Designing a minibinder against a CGGC domain protein

A phenylalanine flanked by two tyrosines marks this site on a CGGC domain protein from Eubacteriales, with charged side chains around the aromatic patch. Our binder is a helical protein of 84 residues. Every structure and outcome here is computed, and none has been checked by experiment.

Target: MEKEIKKIAILHCKKSGRVCTGAACFRAFYDRKKSFEQYEGQPVELSAYFDCNGCEADKLNDPGFTEKLERMKEEHVDRIHIGKCCLARCEQLNQMKEAMDRVGLSYVEGTH

Starting binder: SDDEFTDADEALAREIADAVVEYKNRAASDSDFDPDSDDRQTIYMQVFMQVVQQQMRENGHDKSVEWQDKLARRALDLFLERIS

The two are predicted to dock like this:
């Protein structure tokens, strides 16, 4: 059964933040392109854009990352889009997915 | 969509972009704010999203999704041009 999606967030790689403004992700979202094509014509809000807090902490034991996820759950974020930068580069991708599972947040892979 | 992007809409997009640039300029003058921080890009985009959301709450009630996306996209492009 398909759930109505009202709010989404984008998770991006902290390391990419040194060279990336998020432009491709935001353009893709407002243009309803790539992974956001499913939202064409729907009043979906992009309500959060957040990073992984960096690679130095185990994402299963990162209180700041967990707190970000808990806040998004409380704010009724329906789906997290895991950014292309995380999919390509992150060695802790599975740990981040597990952290999202523990909080009860849904996620999908892909942005632009 | 029957919503056309007007000169007033363009001005509104510029107001959104100007608001985010104003925040960025004030933050850059703060001695505790590192302009080269990995967090800077995330914060600017978060402020951008908040300004857009506020605009949609104030002026978007009678506007199509397409209009809202066009406004946000134009404001985004204007902001990104200013910080490049």
């Amino acid at each position: 059964m398909e759930k109505e999606i009202k709010k989404i967030a984008i998770l991006h790689c902290k390391k990419s933040g040194r060279v990336c403004t998020g432009a491709a992700c935001f353009r893709a979202f407002y243009d309803r392109k790539k992974s956001f094509e499913q939202y064409e014509g729907q009043p979906v809000e992009l309500s959060a854009y957040f990073d992984c807090n960096g690679c130095e902490a185990d994402k299963l034991n990162d209180p700041g990352f967990t707190e970000k996820l808990e806040r998004m759950k409380e704010e009724h974020v329906d789906r997290i889009h895991i950014g292309k930068c995380c999919l390509a580069r992150c060695e802790q991708l599975n740990q981040m997915k597990e952290a999202m599972d523990r909080v009860g947040l849904s996620y999908v892979e892909g942005t632009h | 969509s029957d919503d056309e992007f007007t000169d007033a809409d363009e001005a509104l997009a510029r107001e959104i972009a100007d608001a985010v640039v104003e925040y960025k300029n004030r933050a850059a003058s703060d001695s505790d704010f590192d302009p080269d921080s990995d967090d800077r890009q995330t914060i600017y985009m978060q402020v951008f999203m908040q300004v857009v959301q506020q605009q949609m709450r104030e002026n978007g009630h009678d506007k199509s999704v397409e209009w809202q996306d066009k406004l946000a996209r134009r404001a985004l492009d204007l902001f990104l041009e200013r910080i490049s």

Each step alters the working design, the best binder so far, and its substitutions are dropped unless we say otherwise. Substituted residues are always the binder's, and the partners they contact are the target's.

Problem: Binder Asp38, in a loop, pairs with target Arg18 and touches Lys14, Asp69 in helix 3 pairs with Arg32, and Ser84 has no steady partner. What do D38E, D69N and S84Q do?

Solution: The ranking is about level. Glu38 rests against Arg18 and Asn69 against Tyr30, suggesting that neither salt bridge is essential.

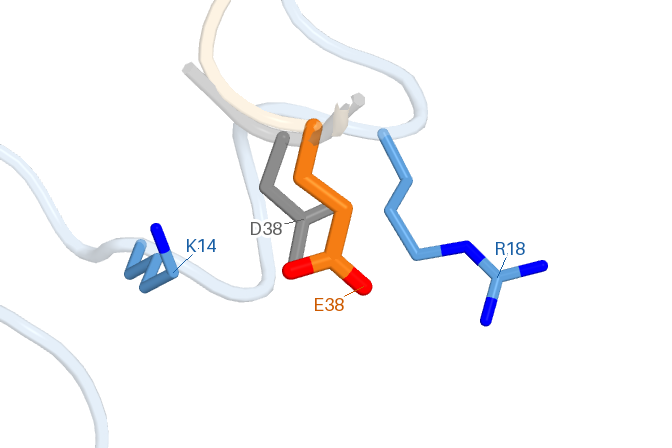
D38E beside target Lys14 and Arg18, with the old side chain gray, the new orange and target residues blue. Each close-up shows one of several predicted models, with close polar atoms joined by dashes; the text follows the consensus of the predictions, so the two can differ.

Problem: In helix 2, Gln41 touches target Thr21 and Gln53 hydrogen-bonds to Glu45. What if Q41N and Q53R accompany D38E?

Solution: Predicted affinity increases, and all three are kept. Asn41 hydrogen-bonds to the Cys20 backbone, while Arg53 and Glu38 form salt bridges with Glu45 and Lys14, respectively. Any of these polar matches may contribute.

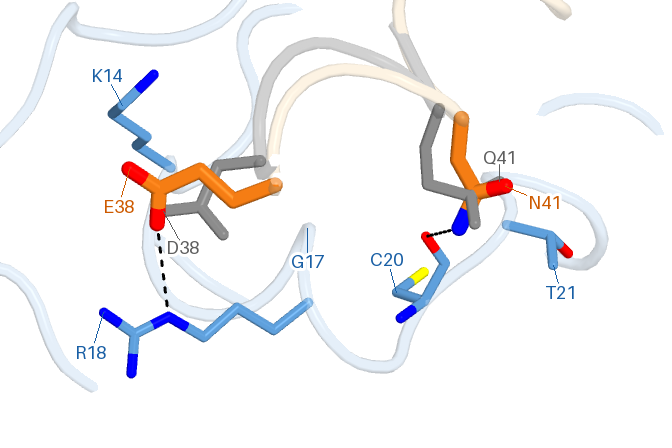
Q41N and D38E near target Lys14, Arg18, Cys20 and Thr21.

Problem: Asp39 pairs with target Lys14, Leu76 lies against Phe26, Arg27 and Tyr30, and Leu80 touches Ala23. How do D39L, L76I and L80E fare?

Solution: The variant ranks far worse. Leu39 loses the salt bridge, Ile76 reaches only Ala23, and Glu80 replaces binder Asp77 as Arg27's partner. Lost charge pairing and aromatic packing may both matter.

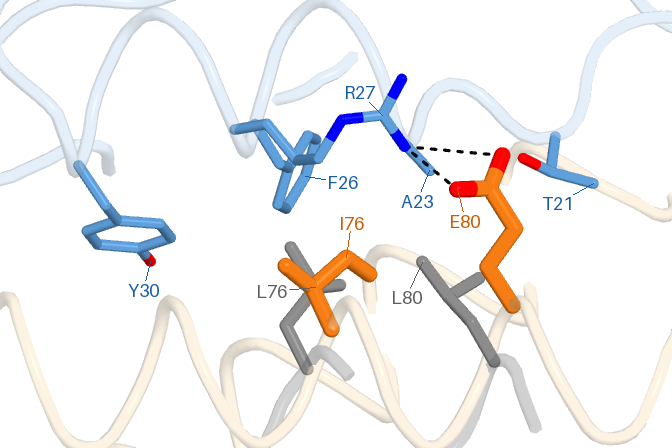
L76I and L80E near target Ala23, Phe26, Arg27 and Tyr30.

Problem: Glu38 pairs with target Lys14, Gln46 bonds to the Tyr49 backbone, Phe48 meets Phe26 and Tyr30, and Leu80 meets Ala23. What about E38D, Q46R, F48L and L80A?

Solution: Predicted affinity decreases sharply. Leu48 loses both rings, Ala80 leaves Ala23, and Arg46 keeps its bond but approaches target Lys68. Thinner packing and repulsion are plausible causes.

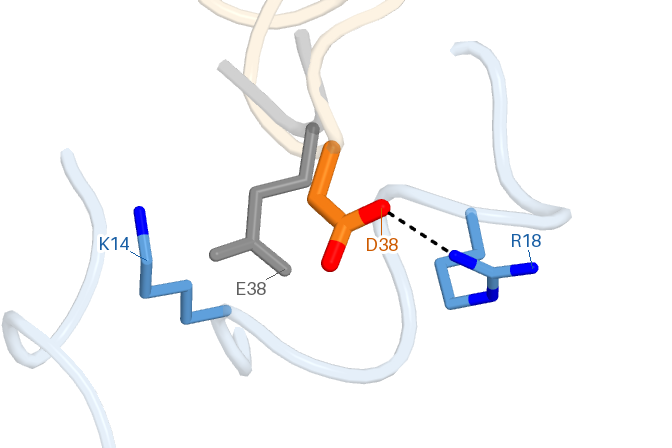
E38D beside target Lys14 and Arg18.

Problem: Asp39 and Arg73 pair with target Lys14 and Asp31, Arg40 grazes Arg18, and Asn41 bonds to Cys20. What follows from D39F, R40Q, N41S and R73W?

Solution: By the model, binding is far less likely. The binder cannot be placed reliably, so blaming the removed salt bridges is conjecture.

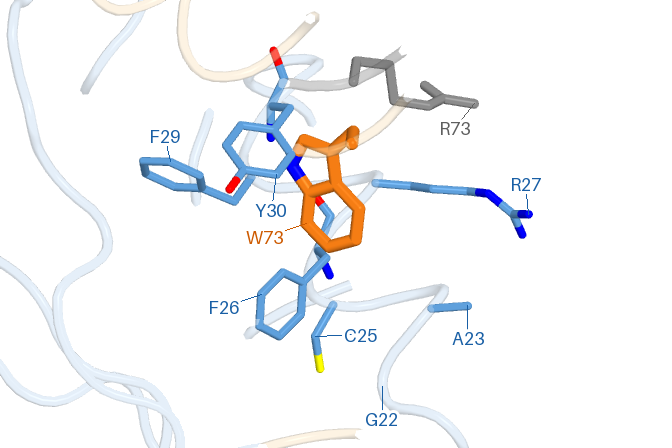
R73W, laid onto the earlier design's pose, near target Phe26, Arg27 and Tyr30.

Problem: Thr42 hydrogen-bonds to target His12, Met49 nestles among Phe26, Leu46, Ala48 and Tyr49, and Ala72 touches Tyr30. How do T42F, M49V and A72W compare?

Solution: They underperform heavily in silico. Val49 keeps the same neighbors and both new rings gain some, but the hydrogen bond at position 42 goes, as do those from binder Asn41 and Gln46 to the target backbone. Bulk probably disturbs the fit.

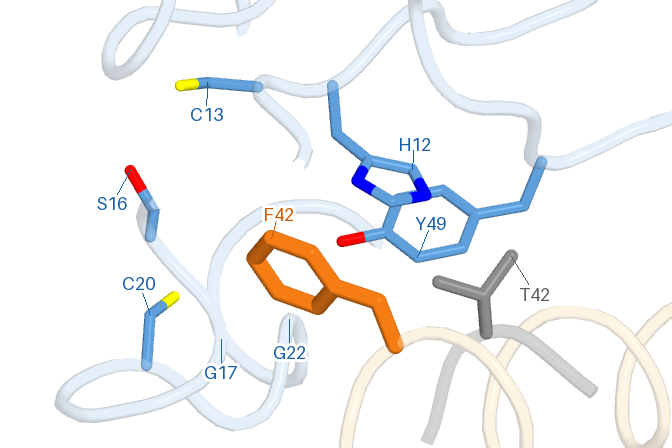
T42F among target His12, Ser16, Gly17, Cys20 and Tyr49.

Problem: Take Met49 and Ala72 again, with Val65, which touches target Gln42 and Pro43, and Asp69, Arg32's partner. What do M49E, V65I, D69E and A72S bring?

Solution: The result is far inferior by the score. Glu49 retains only Phe26, while the other three keep their partners. A charge in that hydrophobic pocket is the likeliest cost.

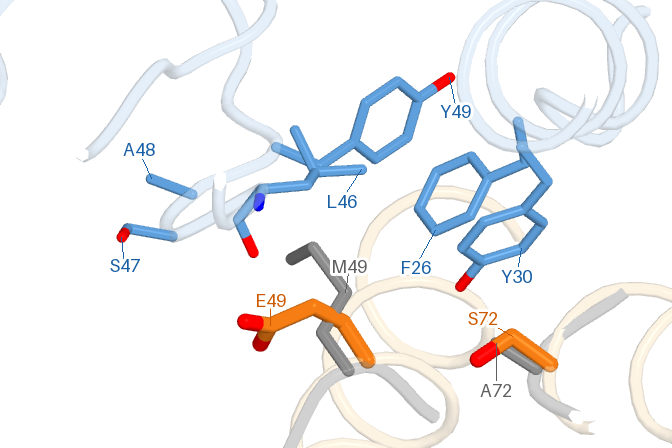
M49E and A72S near target Phe26, Tyr30, Leu46 and Tyr49.

Problem: Asn41 bonds to target Cys20, Phe48 meets Phe26 and Tyr30, Arg53 pairs with Glu45, and Leu80 touches Ala23. What happens with N41D, F48S, R53E and L80S?

Solution: This ranks much worse, and no dependable complex emerges. Presumably the serines sacrifice hydrophobic surface while Glu53 repels Glu45.

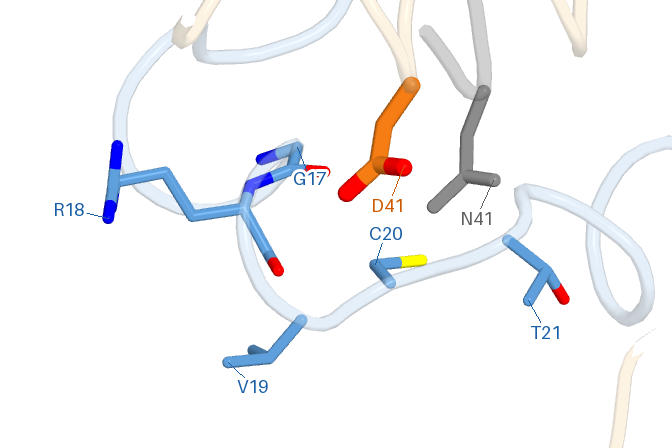
N41D near target Arg18, Cys20 and Thr21.

Problem: Gln50, Val52 and Gln55 in helix 2 lack steady partners, whereas Asp69 pairs with target Arg32. Where do Q50R, V52M, Q55A and D69N lead?

Solution: The variant outperforms the working design in silico and replaces it. Asn69 settles against Tyr30, which Met52 grazes. Covering that ring may help, though D69N also belonged to the neutral first step.

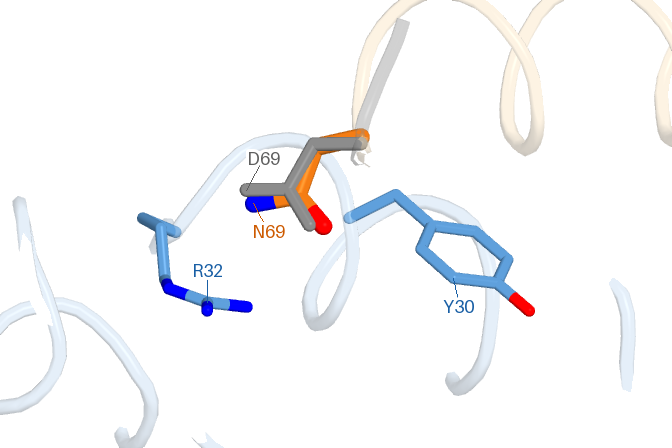
D69N beside target Tyr30 and Arg32.

Problem: Ala72 touches target Tyr30, while Asn59 and Lys63 make no lasting contact. What comes of N59Q, K63R and A72G?

Solution: Predicted affinity is essentially unchanged, so the working design stays. Gly72 only brushes Tyr30, but binder Arg73 now leans on that ring, perhaps compensating.

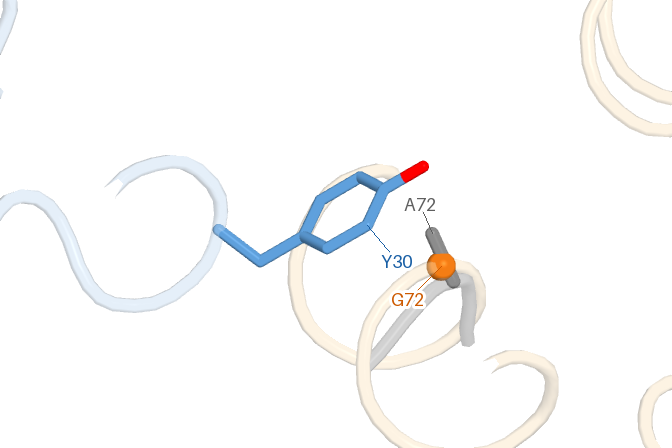
A72G beside target Tyr30.

Problem: Glu38 now rests on target Arg18, Leu76 covers Phe26 and Tyr30, and Asp77 pairs with Arg27. What would you expect from E38S, L76A and D77F?

Solution: The model finds binding much less likely. Ser38 hardly reaches the target, Ala76 loses Phe26, and Phe77 cannot form a salt bridge. Binder Phe79 and Leu80 pick up Phe26, apparently without making up the difference.

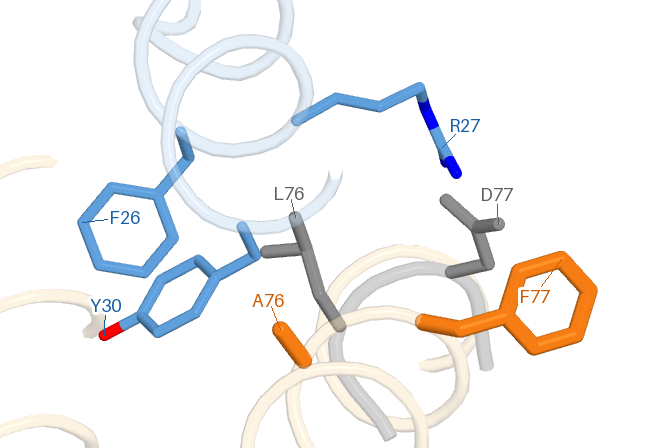
L76A and D77F near target Phe26, Arg27 and Tyr30.

Problem: With Glu38 on target Arg18, Asn69 on Tyr30 and Asp77 paired with Arg27, how do E38R, N69S and D77N perform?

Solution: They rank worse. Arg38 stays on Arg18, Ser69 hydrogen-bonds to Asp31, and Asn77 holds Arg27 by a hydrogen bond alone. Binder Arg53 also loses its bridge to Glu45, so poorer charge pairing may be responsible.

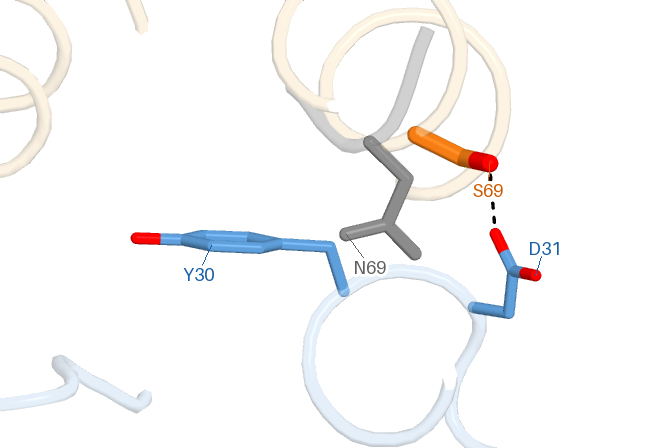
N69S near target Tyr30 and Asp31, with the old binder laid onto the new pose.

Problem: Ala19 in helix 1 and Asp32 in a loop have no steady partners, and Ala72 touches target Tyr30. What of A19L, D32L and A72G?

Solution: This design is superior by the score, and all three carry forward. Gly72 and binder Arg73 behave as in the earlier, neutral step with A72G, and neither leucine engages the target. The contacts do not explain the gain.

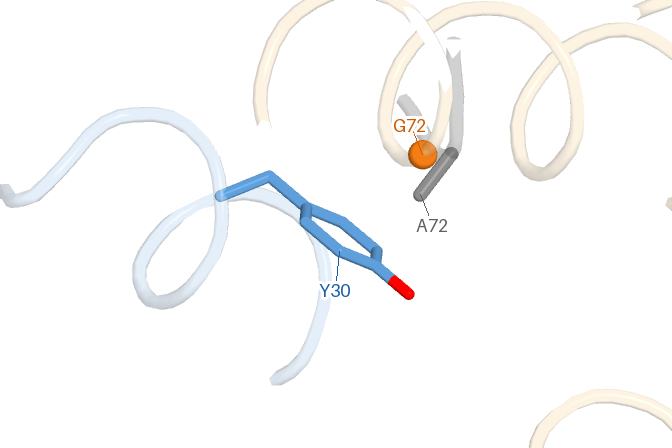
A72G next to target Tyr30.

Problem: Asn41 touches target Thr21, while Met45 and Met49 both lie against Phe26 and Tyr49. What changes with N41T, M45L and M49T?

Solution: Predicted affinity decreases. Leu45 adds Gly22, but Thr41 only skims Thr21, Thr49 loses Phe26, and binder Thr42 loses its bond to His12. Branched side chains may fit here less well than flexible methionines.

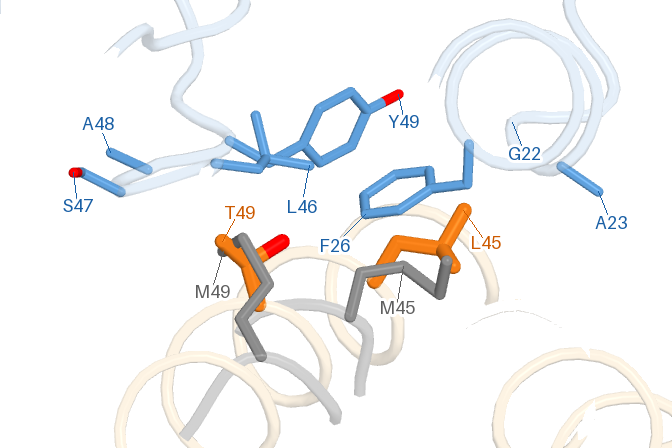
M49T and M45L near target Gly22, Phe26, Leu46 and Tyr49.

Problem: Asn25 and Asp30 in helix 1 and Met56 in helix 2 make no lasting target contact. Do N25D, D30A and M56H matter?

Solution: The ranking hardly moves, probably because the new side chains also stay clear of the target.

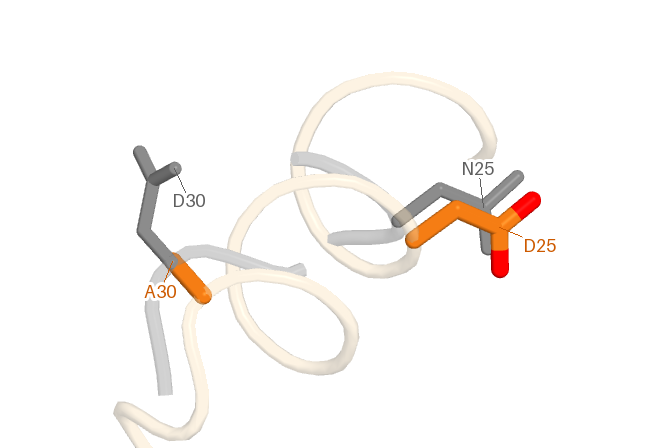
N25D and D30A, with no target residue close enough to draw.

Problem: Asp39, Arg53 and Arg73 form salt bridges with target Lys14, Glu45 and Asp31, respectively. What is the effect of D39Y, R53S and R73E?

Solution: The variant underperforms badly in silico. Tyr39 merely leans on Lys14, Ser53 scarcely reaches Glu45, and Glu73 sits near the like-charged Asp31. Lost charge complementarity likely outweighs the hydrogen bonds gained elsewhere.

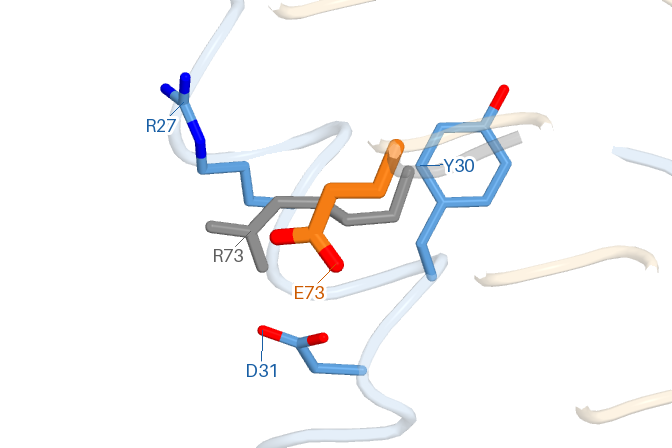
R73E near target Arg27, Tyr30 and Asp31.

Problem: Val65 lies along target Gly41, Gln42 and Pro43, Arg73 pairs with Asp31, and Leu80 touches Ala23. How do V65W, R73Y and L80K turn out?

Solution: They are far inferior by the score. Trp65 shifts toward Arg32 and Glu40, Tyr73 trades the salt bridge for a hydrogen bond, and Lys80 brings positive charge near Arg27. Binder Thr42 also loses its His12 bond. Each could contribute.

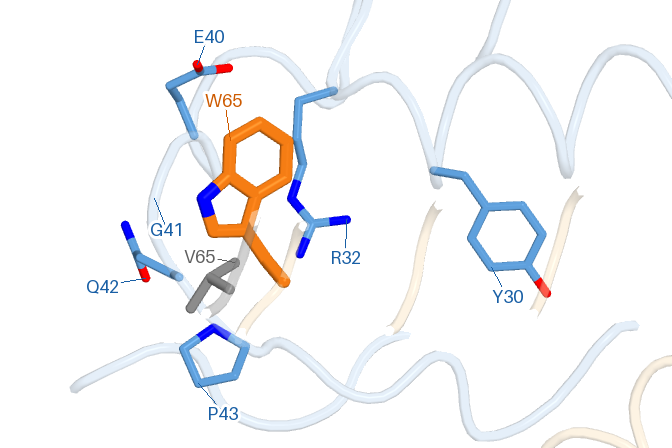
V65W near target Arg32, Glu40, Gly41, Gln42 and Pro43.

The best design overall carries A19L, D32L, D38E, Q41N, Q50R, V52M, Q53R, Q55A, D69N and A72G. It ranks far better than the start, and its interface is predicted with confidence.

Final binder: SDDEFTDADEALAREIADLVVEYKNRAASDSLFDPDSEDRNTIYMQVFMRVMRQAMRENGHDKSVEWQNKLGRRALDLFLERIS

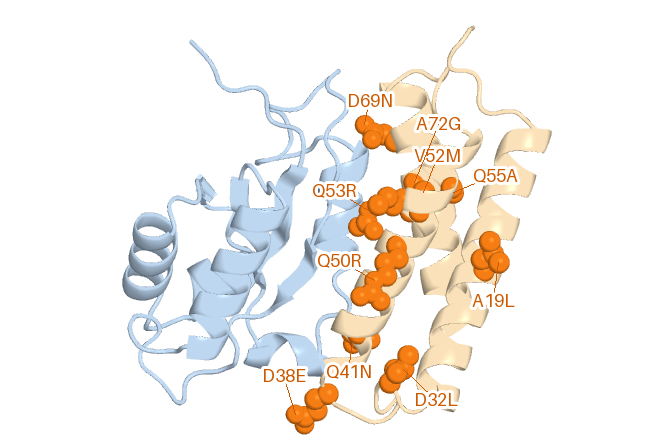
The final complex, target pale blue and binder pale orange, with side chains that differ from the start as orange spheres.

What, then, does this target want? The predictions favor a hydrophobic center, with binder Met45, Phe48, Met49 and Leu76 covering target Phe26, Tyr30 and Tyr49, flanked by binder Val65 and Leu80. They favor modest polar side chains nearby: Asn41 by target Thr21, Thr42 bonded to His12, and Gln46 bonded to the Tyr49 backbone. Around the rim they favor opposite charges: binder Glu38 and Asp39 toward Arg18 and Lys14, Arg53 toward Glu45, Arg73 toward Asp31, and Asp77 toward Arg27. Binder position 69 can do without its charge, and position 72 accepts alanine or glycine.

Because the substitutions come in groups, each single preference is an inference. Taken together, the predictions argue against shrinking or charging the hydrophobic center, removing or reversing the paired rim charges, and placing large rings at binder positions 42, 65 or 72.